User: How does an antibody grip a site where greasy methionine, leucine and aromatic side chains lie beside glutamates and exposed backbone? The target is a putative zinc ribbon domain-containing protein from Bacillota.

Target sequence: MKSQHCQSCGMPMEEPQRAKEKDGTVNEEYCLYCYEEGQFKQPEITMEQMIDICVPFMKESGMPEEQARALLQQQLPTLSRWKAAEA

Starting antibody Fv: VH: QVQLVQSGAEVKKPGSSVKVSCKASGYTFDFYLMNWVRQAPGQGLEYLGIIRPLTGDTNYNEKFKGRVTITADKSTSTAYMELSSLRSEDTAVYYCARGGGPFQYDNYGLDVWGQGTMVTVSS VL: DVVMTQSPLSLPVTLGQPASISCRSSQSLVDDFGINFLYWFQQRPGQSPRRLIYQASNRDSGVPDRFSGSGSGTDFTLKISRVEAEDVGVYYCMQEQNDVPTFGQGTKLEIK

Folding the sequences together gives this model.
């Protein structure tokens, strides 16, 4: 089942935005901006560093910084990439 | 500044094809999706499809599947829309519009539009 | 396909008076994060469409604050608090939650 949101950065995904594995198969969890050929593009970042990466782009699309940070702070902890440490 | 500049007006006969170009500037073309939308004279907006320029992956409105082909040339930052088997009801202004980019919460975006390309189909 | 229904289709308004445009979706546009994927566009005569509102209620940069969007799920509203001469044009709602985007029929705003 394909996820509606990238499980790393939270962005909503349509088919063209999904990452691909090295063999070209579609990754169902992550967007192409977070994941490439079987690996996260920045595998060692913290969730707060992911927020810092995303905010400038969300501002470019018109979302105020405070609103963007609030959204990400609420949503990212629920995503597979970041909640795995809770197990 | 972000800009989308489209090719000029076209007059076509029924049964032929048209290919409209959309040259992007002011942003990283490969990282943003590109949409195509049309508008018949005096009518509303109708969605055609989207491309991811980096990979060439597309998604089309089912109404046009089989007749529309969307492509991109990363080296020239230009997207193309080709519509085949033209009919008189394909007479419309065709727009490109920028889609969502990295980490943005807008899949299709449509935040910046080209100036439009009039395509007239007449016998 | 998701059907977007606008009302009214024609909206004559006196300068300086408020205007309100309704958009109704055949399917819910809210996602798991509570984001409504409903967008409003303005098309002035002879011009390309311009995005005004994204995600139901957020104004794009450079859009005057007399424009506001509201609603959730299936029912959405665009309001103009005081109509100005440059607001003449056609307004479209659009969804991008389900399948490819679909647009409402458009609402033509005119000064009477």
């Amino acid at each position: 089942m394909k996820s509606q949101h990238c499980q790393s950065c939270g962005m909503p995904m349509e088919e063209p935005q999904r990452a691909k594995e090295k063999d070209g198969t579609v990754n169902e969890e992550y967007c192409l901006y977070c994941y490439e050929e079987g690996q996260f593009k920045q595998p060692e970042i913290t969730m707060e560093q992911m927020i810092d990466i995303c905010v400038p782009f969300m501002k470019e699309s018109g979302m105020p910084e405070e609103q963007a940070r609030a959204l990400l702070q609420q949503q990212l902890p629920t995503l597979s990439r970041w909640k795995a440490a809770e197990a | 500044q972000v800009q989308l500049v489209q090719s000029g007006a076209e007059v076509k006969k029924p049964g032929s094809s048209v290919k409209v170009s959309c040259k992007a500037s002011g942003y990283t073309f490969d990282f943003y999706l590109m949409n195509w939308v049309r508008q018949a004279p005096g009518q509303g907006l109708e969605y055609l499809g989207i491309i991811r320029p980096l990979t060439g992956d597309t998604n089309y409105n089912e109404k046009f599947k089989g007749r529309v082909t969307i492509t991109a040339d990363k080296s020239t930052s230009t997207a193309y829309m080709e519509l085949s088997s033209l009919r008189s009801e394909d007479t419309a202004v065709y727009y490109c519009a920028r889609g969502g980019g990295p980490f943005q919460y807008d899949n299709y975006g449509l935040d910046v539009w080209g100036q439009g390309t009039m395509v007239t189909v007449s016998s | 396909d998701v059907v977007m229904t606008q009302s009214p289709l024609s909206l004559p308004v006196t300068l300086g008076q408020p205007a309100s445009i309704s958009c109704r979706s055949s399917q819910s546009l809210v996602d798991d994060f509570g984001i409504n994927f409903l967008y409003w566009f303005q098309q002035r005569p002879g011009q390309s469409p311009r995005r005004l509102i994204y995600q139901a209620s957020n104004r794009d940069s450079g859009v005057p604050d007399r424009f506001s969007g509201s609603g959730s799920g299936t029912d959405f509203t665009l309001k103009i608090s005081r109509v100005e001469a440059e607001d003449v044009g056609v307004y479209y709602c659009m969804q991008e939650q389900n399948d490819v985007p679909t647009f409402g029929q458009g609402t033509k705003l005119e000064i009477k």

Model: It has to cover the nonpolar surface while leaving polar groups with water or a hydrogen-bonding partner. All structures and binding effects discussed here are computed, not measured. Numbering runs sequentially along each chain, and each step is compared with the current lead, initially the starting Fv.

User: Heavy Pro102, in CDR-H3, rests against target Tyr33 and Phe57. How does Pro102Leu rate as an edit?

Model: Very harmful to binding, by prediction. The variant has no reliable pose, so its contacts are unknown. Leucine's branched shape may fit poorly here.

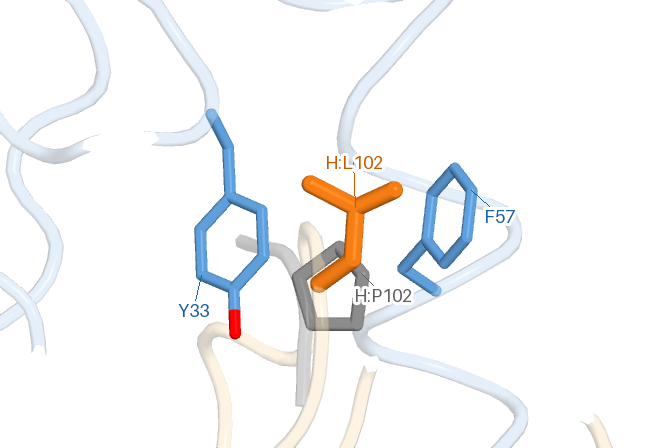
Heavy Pro102Leu, overlaid on the earlier design's pose, with the old side chain gray, the new one orange, and target Tyr33 and Phe57 blue. Throughout, dashed lines are the polar contacts of just the one model drawn; a bond that most other predictions lack is treated as absent in the text.

User: Light Phe37, in CDR-L1, touches target Pro12. Does the antibody attach better after Phe37Met?

Model: No, it is predicted to attach less well. The complex cannot be modelled with confidence, leaving the cause open.

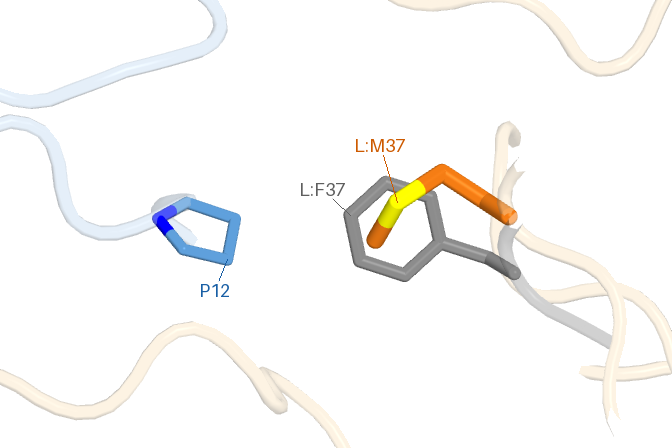
Light Phe37Met beside target Pro12.

User: Heavy Phe103, in CDR-H3, nestles among target Cys9, Tyr33, Ile53, Cys54 and Phe57. Does binding survive Phe103Leu intact?

Model: No, predicted binding weakens sharply. No dependable pose emerges, but leucine is plausibly too small to replace the ring in this hydrophobic pocket.

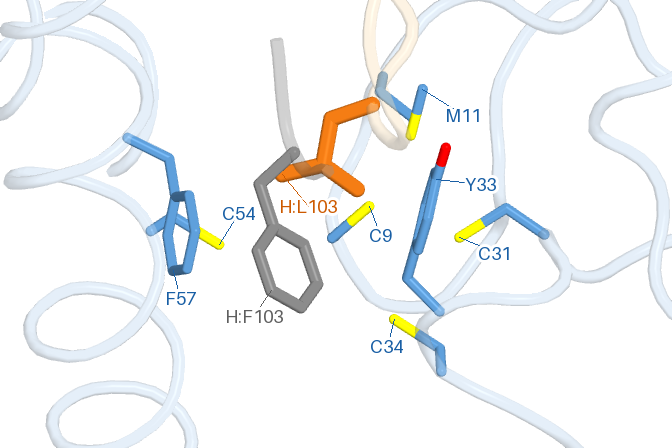
Heavy Phe103Leu, overlaid on the earlier pose, among target Cys9, Tyr33, Cys54 and Phe57.

User: Heavy Arg52, in CDR-H2, lies against target Pro16 and Leu32 and hydrogen-bonds to that proline's backbone. Would binding suffer with Arg52Leu?

Model: No, it is expected to improve greatly, making this the current lead. Leucine gives up the hydrogen bond but still touches both residues. Heavy Leu33, Ile50 and Phe103 gain contacts with target Glu14, Pro16 and Met50, respectively, while heavy Asn107 and light Phe33 lose some packing. A compact, uncharged side chain probably suits this nonpolar patch better than a partly buried charge.

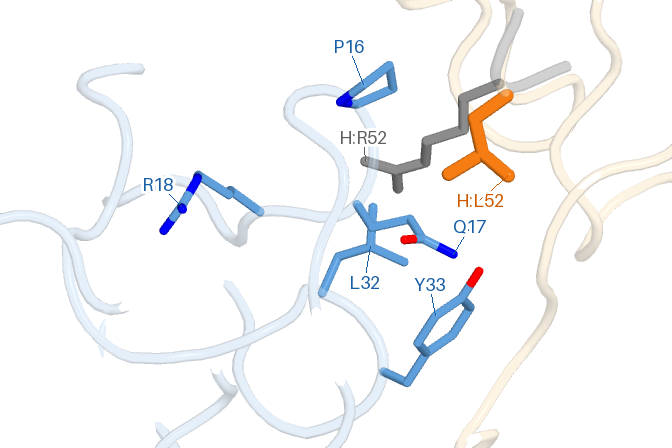
Heavy Arg52Leu with target Pro16, Gln17 and Leu32.

User: Heavy Asn59, in CDR-H2, only grazes target Glu15. Rate Asn59Tyr for binding.

Model: Most likely neutral, the prediction says, so asparagine stays. Tyrosine lies more fully against Glu15 and light Phe33 regains target Gly10, but heavy Phe103 loses target Met50. These shifts may cancel.

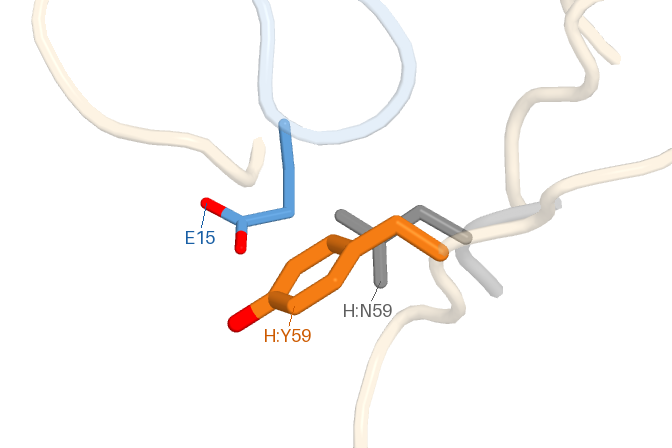
Heavy Asn59Tyr beside target Glu15.

User: In the current lead, the target pocket around heavy Phe103 includes Met50. Does the antibody attach better after Phe103Val?

Model: No, its computed attachment is weaker. Valine reaches target Cys54, Phe57 and Met58 but not Cys9, Tyr33, Met50 or Ile53. It probably underfills the pocket, and a new hydrogen bond from heavy Asn107 to the backbone of target Ser61 apparently cannot compensate.

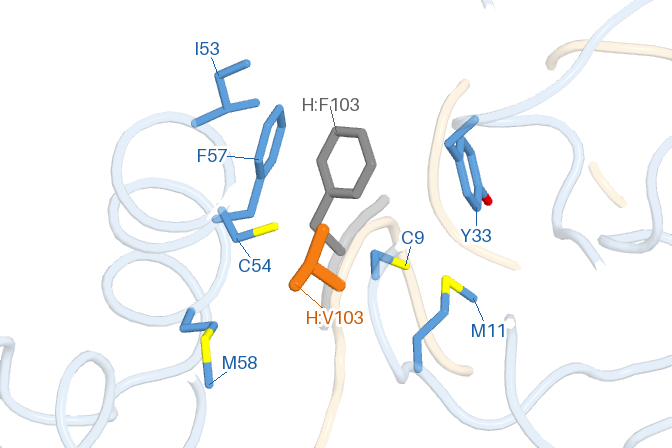
Heavy Phe103Val among target Tyr33, Cys54, Phe57 and Met58.

User: Heavy Tyr105, in CDR-H3, hydrogen-bonds to the target backbone at Cys9 and Gly10 and contacts Gly10, Met58, Leu71 and Leu72. Does binding survive Tyr105Gly intact?

Model: Yes, about intact in the prediction, though the current lead keeps tyrosine. Glycine only brushes target Met11, Pro12 and Met58, while heavy Phe103 picks up target Cys34. The contacts do not explain why removing so much costs so little.

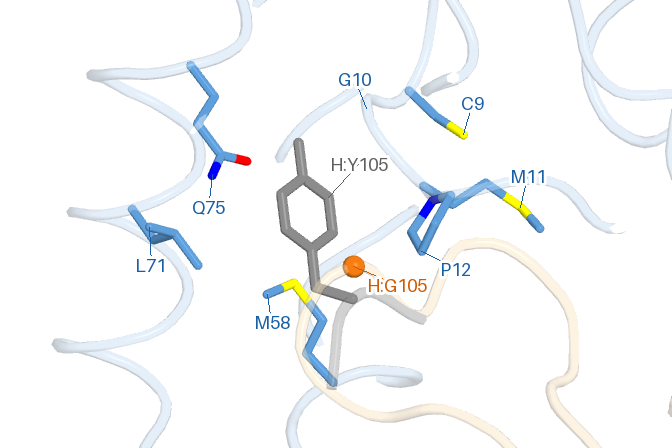
Heavy Tyr105Gly with target Cys9, Gly10, Met58 and Leu71.

User: Heavy Phe31, in CDR-H1, leans on target Tyr33 and hydrogen-bonds to it through its own backbone. Would binding suffer with Phe31Arg?

Model: No, modelled binding actually improves, and the edit joins the current lead. The backbone hydrogen bond remains while the packing goes, so contacts alone do not account for the gain. The position may prefer a well-solvated side chain, perhaps a positive one given the site's glutamates.

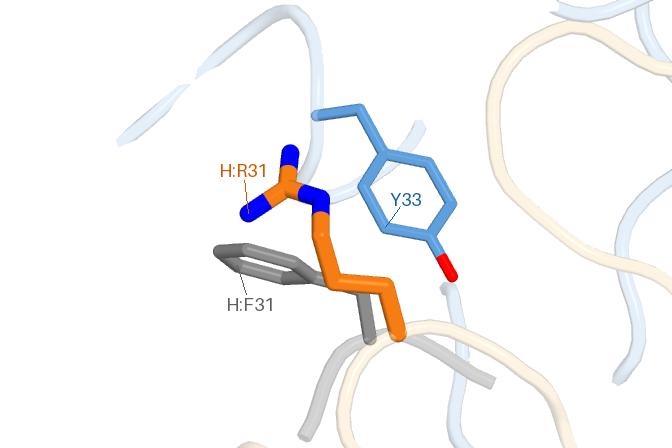
Heavy Phe31Arg beside target Tyr33.

User: Heavy Pro102 still meets target Tyr33 and Phe57. How does Pro102Met rate?

Model: Beneficial to predicted binding, and it is carried forward. Methionine touches the same two rings. Heavy Arg31 trades its hydrogen bond for contact with target Phe57, heavy Leu52 and Asn59 gain target Gln17 and Glu15, respectively, and heavy Asn107 leaves target Ser61. A flexible, unbranched chain may settle against the rings in a way leucine cannot.

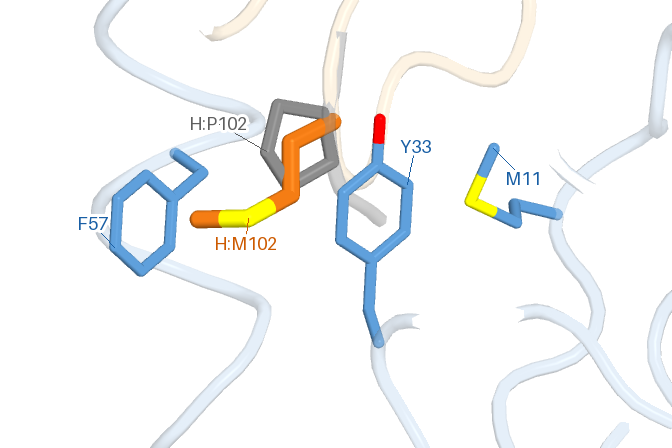
Heavy Pro102Met with target Met11, Tyr33 and Phe57.

User: Heavy Phe103 retains its pocket, including target Cys9, Met50 and Ile53. Does the antibody attach better after Phe103Arg?

Model: No, it is predicted to attach far less well. Arginine hydrogen-bonds to the backbone of target Tyr33 but packs against only Cys54 and Phe57. Heavy Arg31, Leu52 and Tyr105 each lose an interaction too. The likely cost is a charge in a nonpolar pocket, on top of losing the ring's fit.

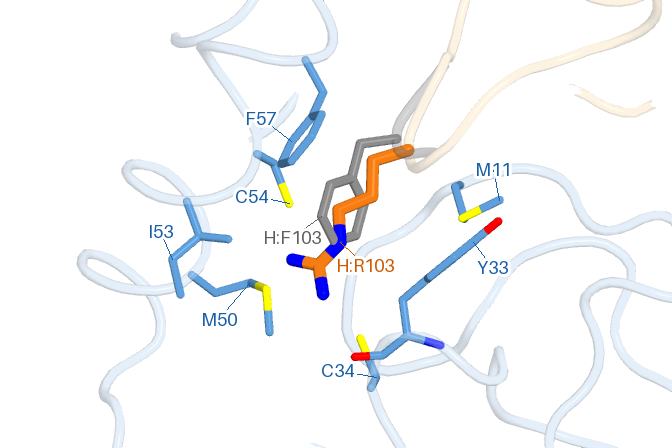
Heavy Phe103Arg among target Tyr33, Met50, Cys54 and Phe57.

User: Light Asn98, in CDR-L3, scarcely reaches target Gln4 and Arg18. Does binding survive Asn98Ser intact?

Model: Yes, computed binding is essentially unchanged, and the edit is not kept. Serine skims target Lys2, and light Asp99 comes near the similarly charged target Glu15. Position 98 seems too peripheral for this swap to matter.

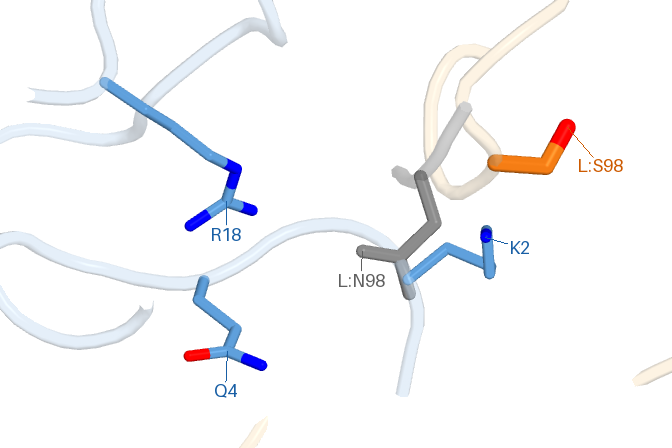
Light Asn98Ser with target Lys2, Gln4 and Arg18.

User: Heavy Met102 sits against target Tyr33 and Phe57. Would binding suffer with Met102Phe?

Model: Yes, it is expected to suffer, so methionine stays. Phenylalanine meets both rings, but heavy Leu52 loses target Leu32 and heavy Phe103 loses target Ile53. Its rigid bulk may push those residues out of place.

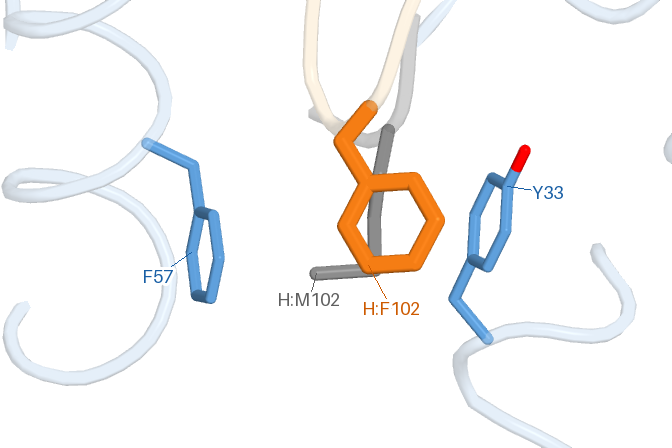
Heavy Met102Phe beside target Tyr33 and Phe57.

User: Light Phe37 still covers target Pro12. Rate Phe37Glu.

Model: Neutral for binding, as modelled, and not adopted. Glutamate finds no lasting target contact, but light Asp32 gains hydrogen bonds and packing with target Gln4, which may offset the loss. The ring thus looks dispensable in this design, and the methionine result in the starting Fv remains unexplained.

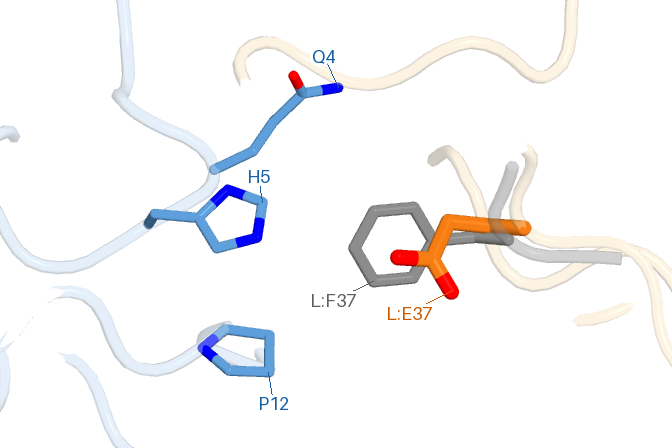
Light Phe37Glu with target Gln4, His5 and Pro12.

User: Heavy Asp57, in CDR-H2, touches target Pro16 and forms a salt bridge with target Lys20. Does the antibody attach better after Asp57Glu?

Model: No, predicted attachment is about as before, so aspartate remains. Glutamate preserves both interactions, presumably because the flexible lysine accommodates a longer acid.

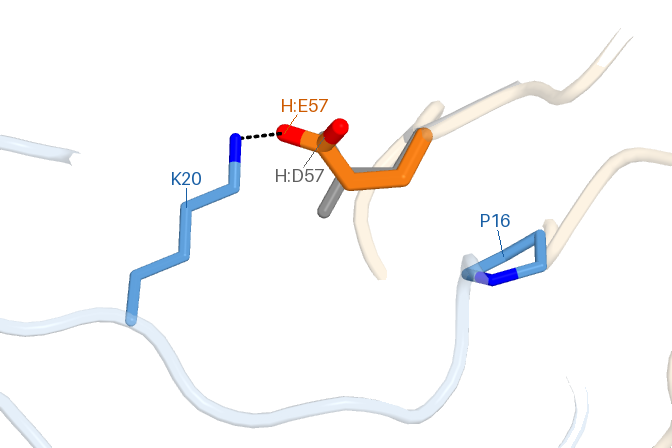
Heavy Asp57Glu beside target Pro16 and Lys20.

User: Heavy Leu33, in CDR-H1, fits against target Glu14, Pro16 and Gln17. Does binding survive Leu33Phe intact?

Model: No, modelled binding weakens greatly. The ring has the same partners, but heavy Leu52 loses target Gln17 and Leu32, and heavy Phe103 loses target Met50. The extra bulk probably wedges the surfaces apart.

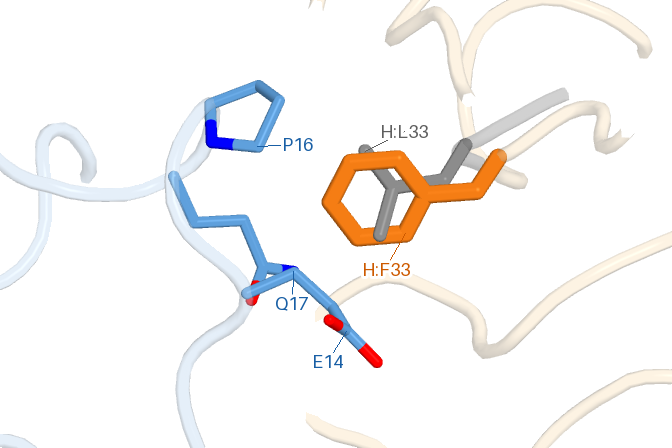
Heavy Leu33Phe with target Glu14, Pro16 and Gln17.

User: Heavy Arg31 lies along target Phe57. Would binding suffer with Arg31Ile?

Model: Yes, the prediction is that it would. Isoleucine also touches Phe57, so the contacts offer no explanation. With phenylalanine likewise ranking below arginine, a preference for polarity or positive charge is plausible, although no salt bridge appears.

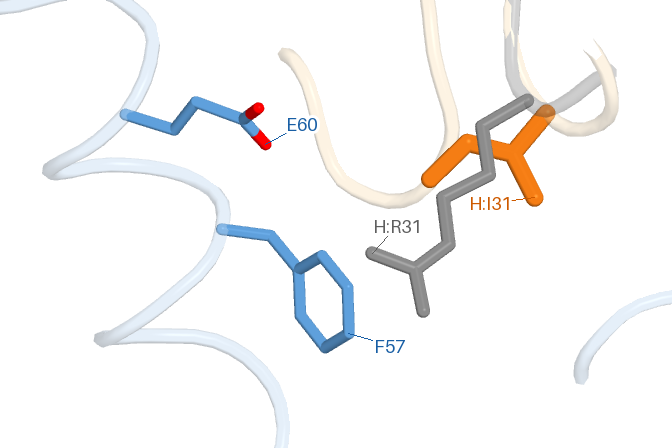
Heavy Arg31Ile with target Phe57 and Glu60.

User: Which design ranks highest overall?

Model: The one carrying heavy Arg52Leu, Phe31Arg and Pro102Met, with the light chain unchanged. It is predicted to bind far better than the start, with a confidently modelled interface.

Its sequence: VH: QVQLVQSGAEVKKPGSSVKVSCKASGYTFDRYLMNWVRQAPGQGLEYLGIILPLTGDTNYNEKFKGRVTITADKSTSTAYMELSSLRSEDTAVYYCARGGGMFQYDNYGLDVWGQGTMVTVSS VL: DVVMTQSPLSLPVTLGQPASISCRSSQSLVDDFGINFLYWFQQRPGQSPRRLIYQASNRDSGVPDRFSGSGSGTDFTLKISRVEAEDVGVYYCMQEQNDVPTFGQGTKLEIK

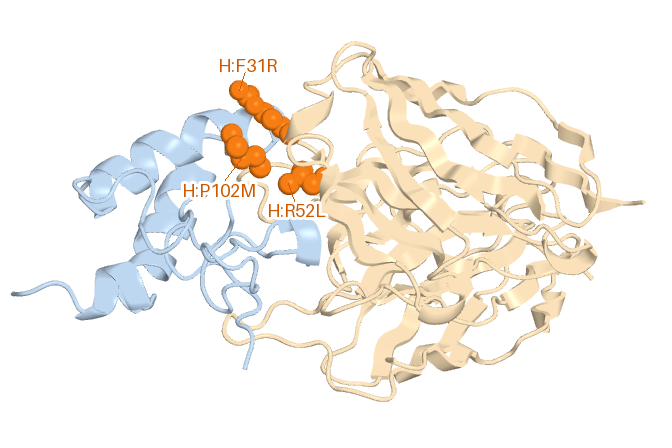
The whole final complex, with the target pale blue, the antibody pale orange and the side chains that differ from the start as orange spheres.

User: What does this target want from a binder?

Model: The predictions favor closely fitted nonpolar side chains on two patches, both served by the heavy chain. On one, heavy Phe103 fills the pocket formed by target Cys9, Tyr33, Met50, Ile53, Cys54 and Phe57, with flexible heavy Met102 against the two rings. On the other, heavy Leu33 and Leu52 supply medium-sized aliphatic groups around target Pro16 and Gln17. Arginine is preferred to the hydrophobic residues tried at heavy 31, and either acid serves at heavy 57, opposite target Lys20.

They disfavor shrinking or charging heavy 103, arginine at heavy 52, phenylalanine at heavy 33, leucine or phenylalanine at heavy 102, and methionine at light 37. Heavy 59, heavy 105 and light 98 tolerate the edits tried. As heavy Tyr105 shows, extensive contacts do not by themselves mean that a residue carries the predicted binding.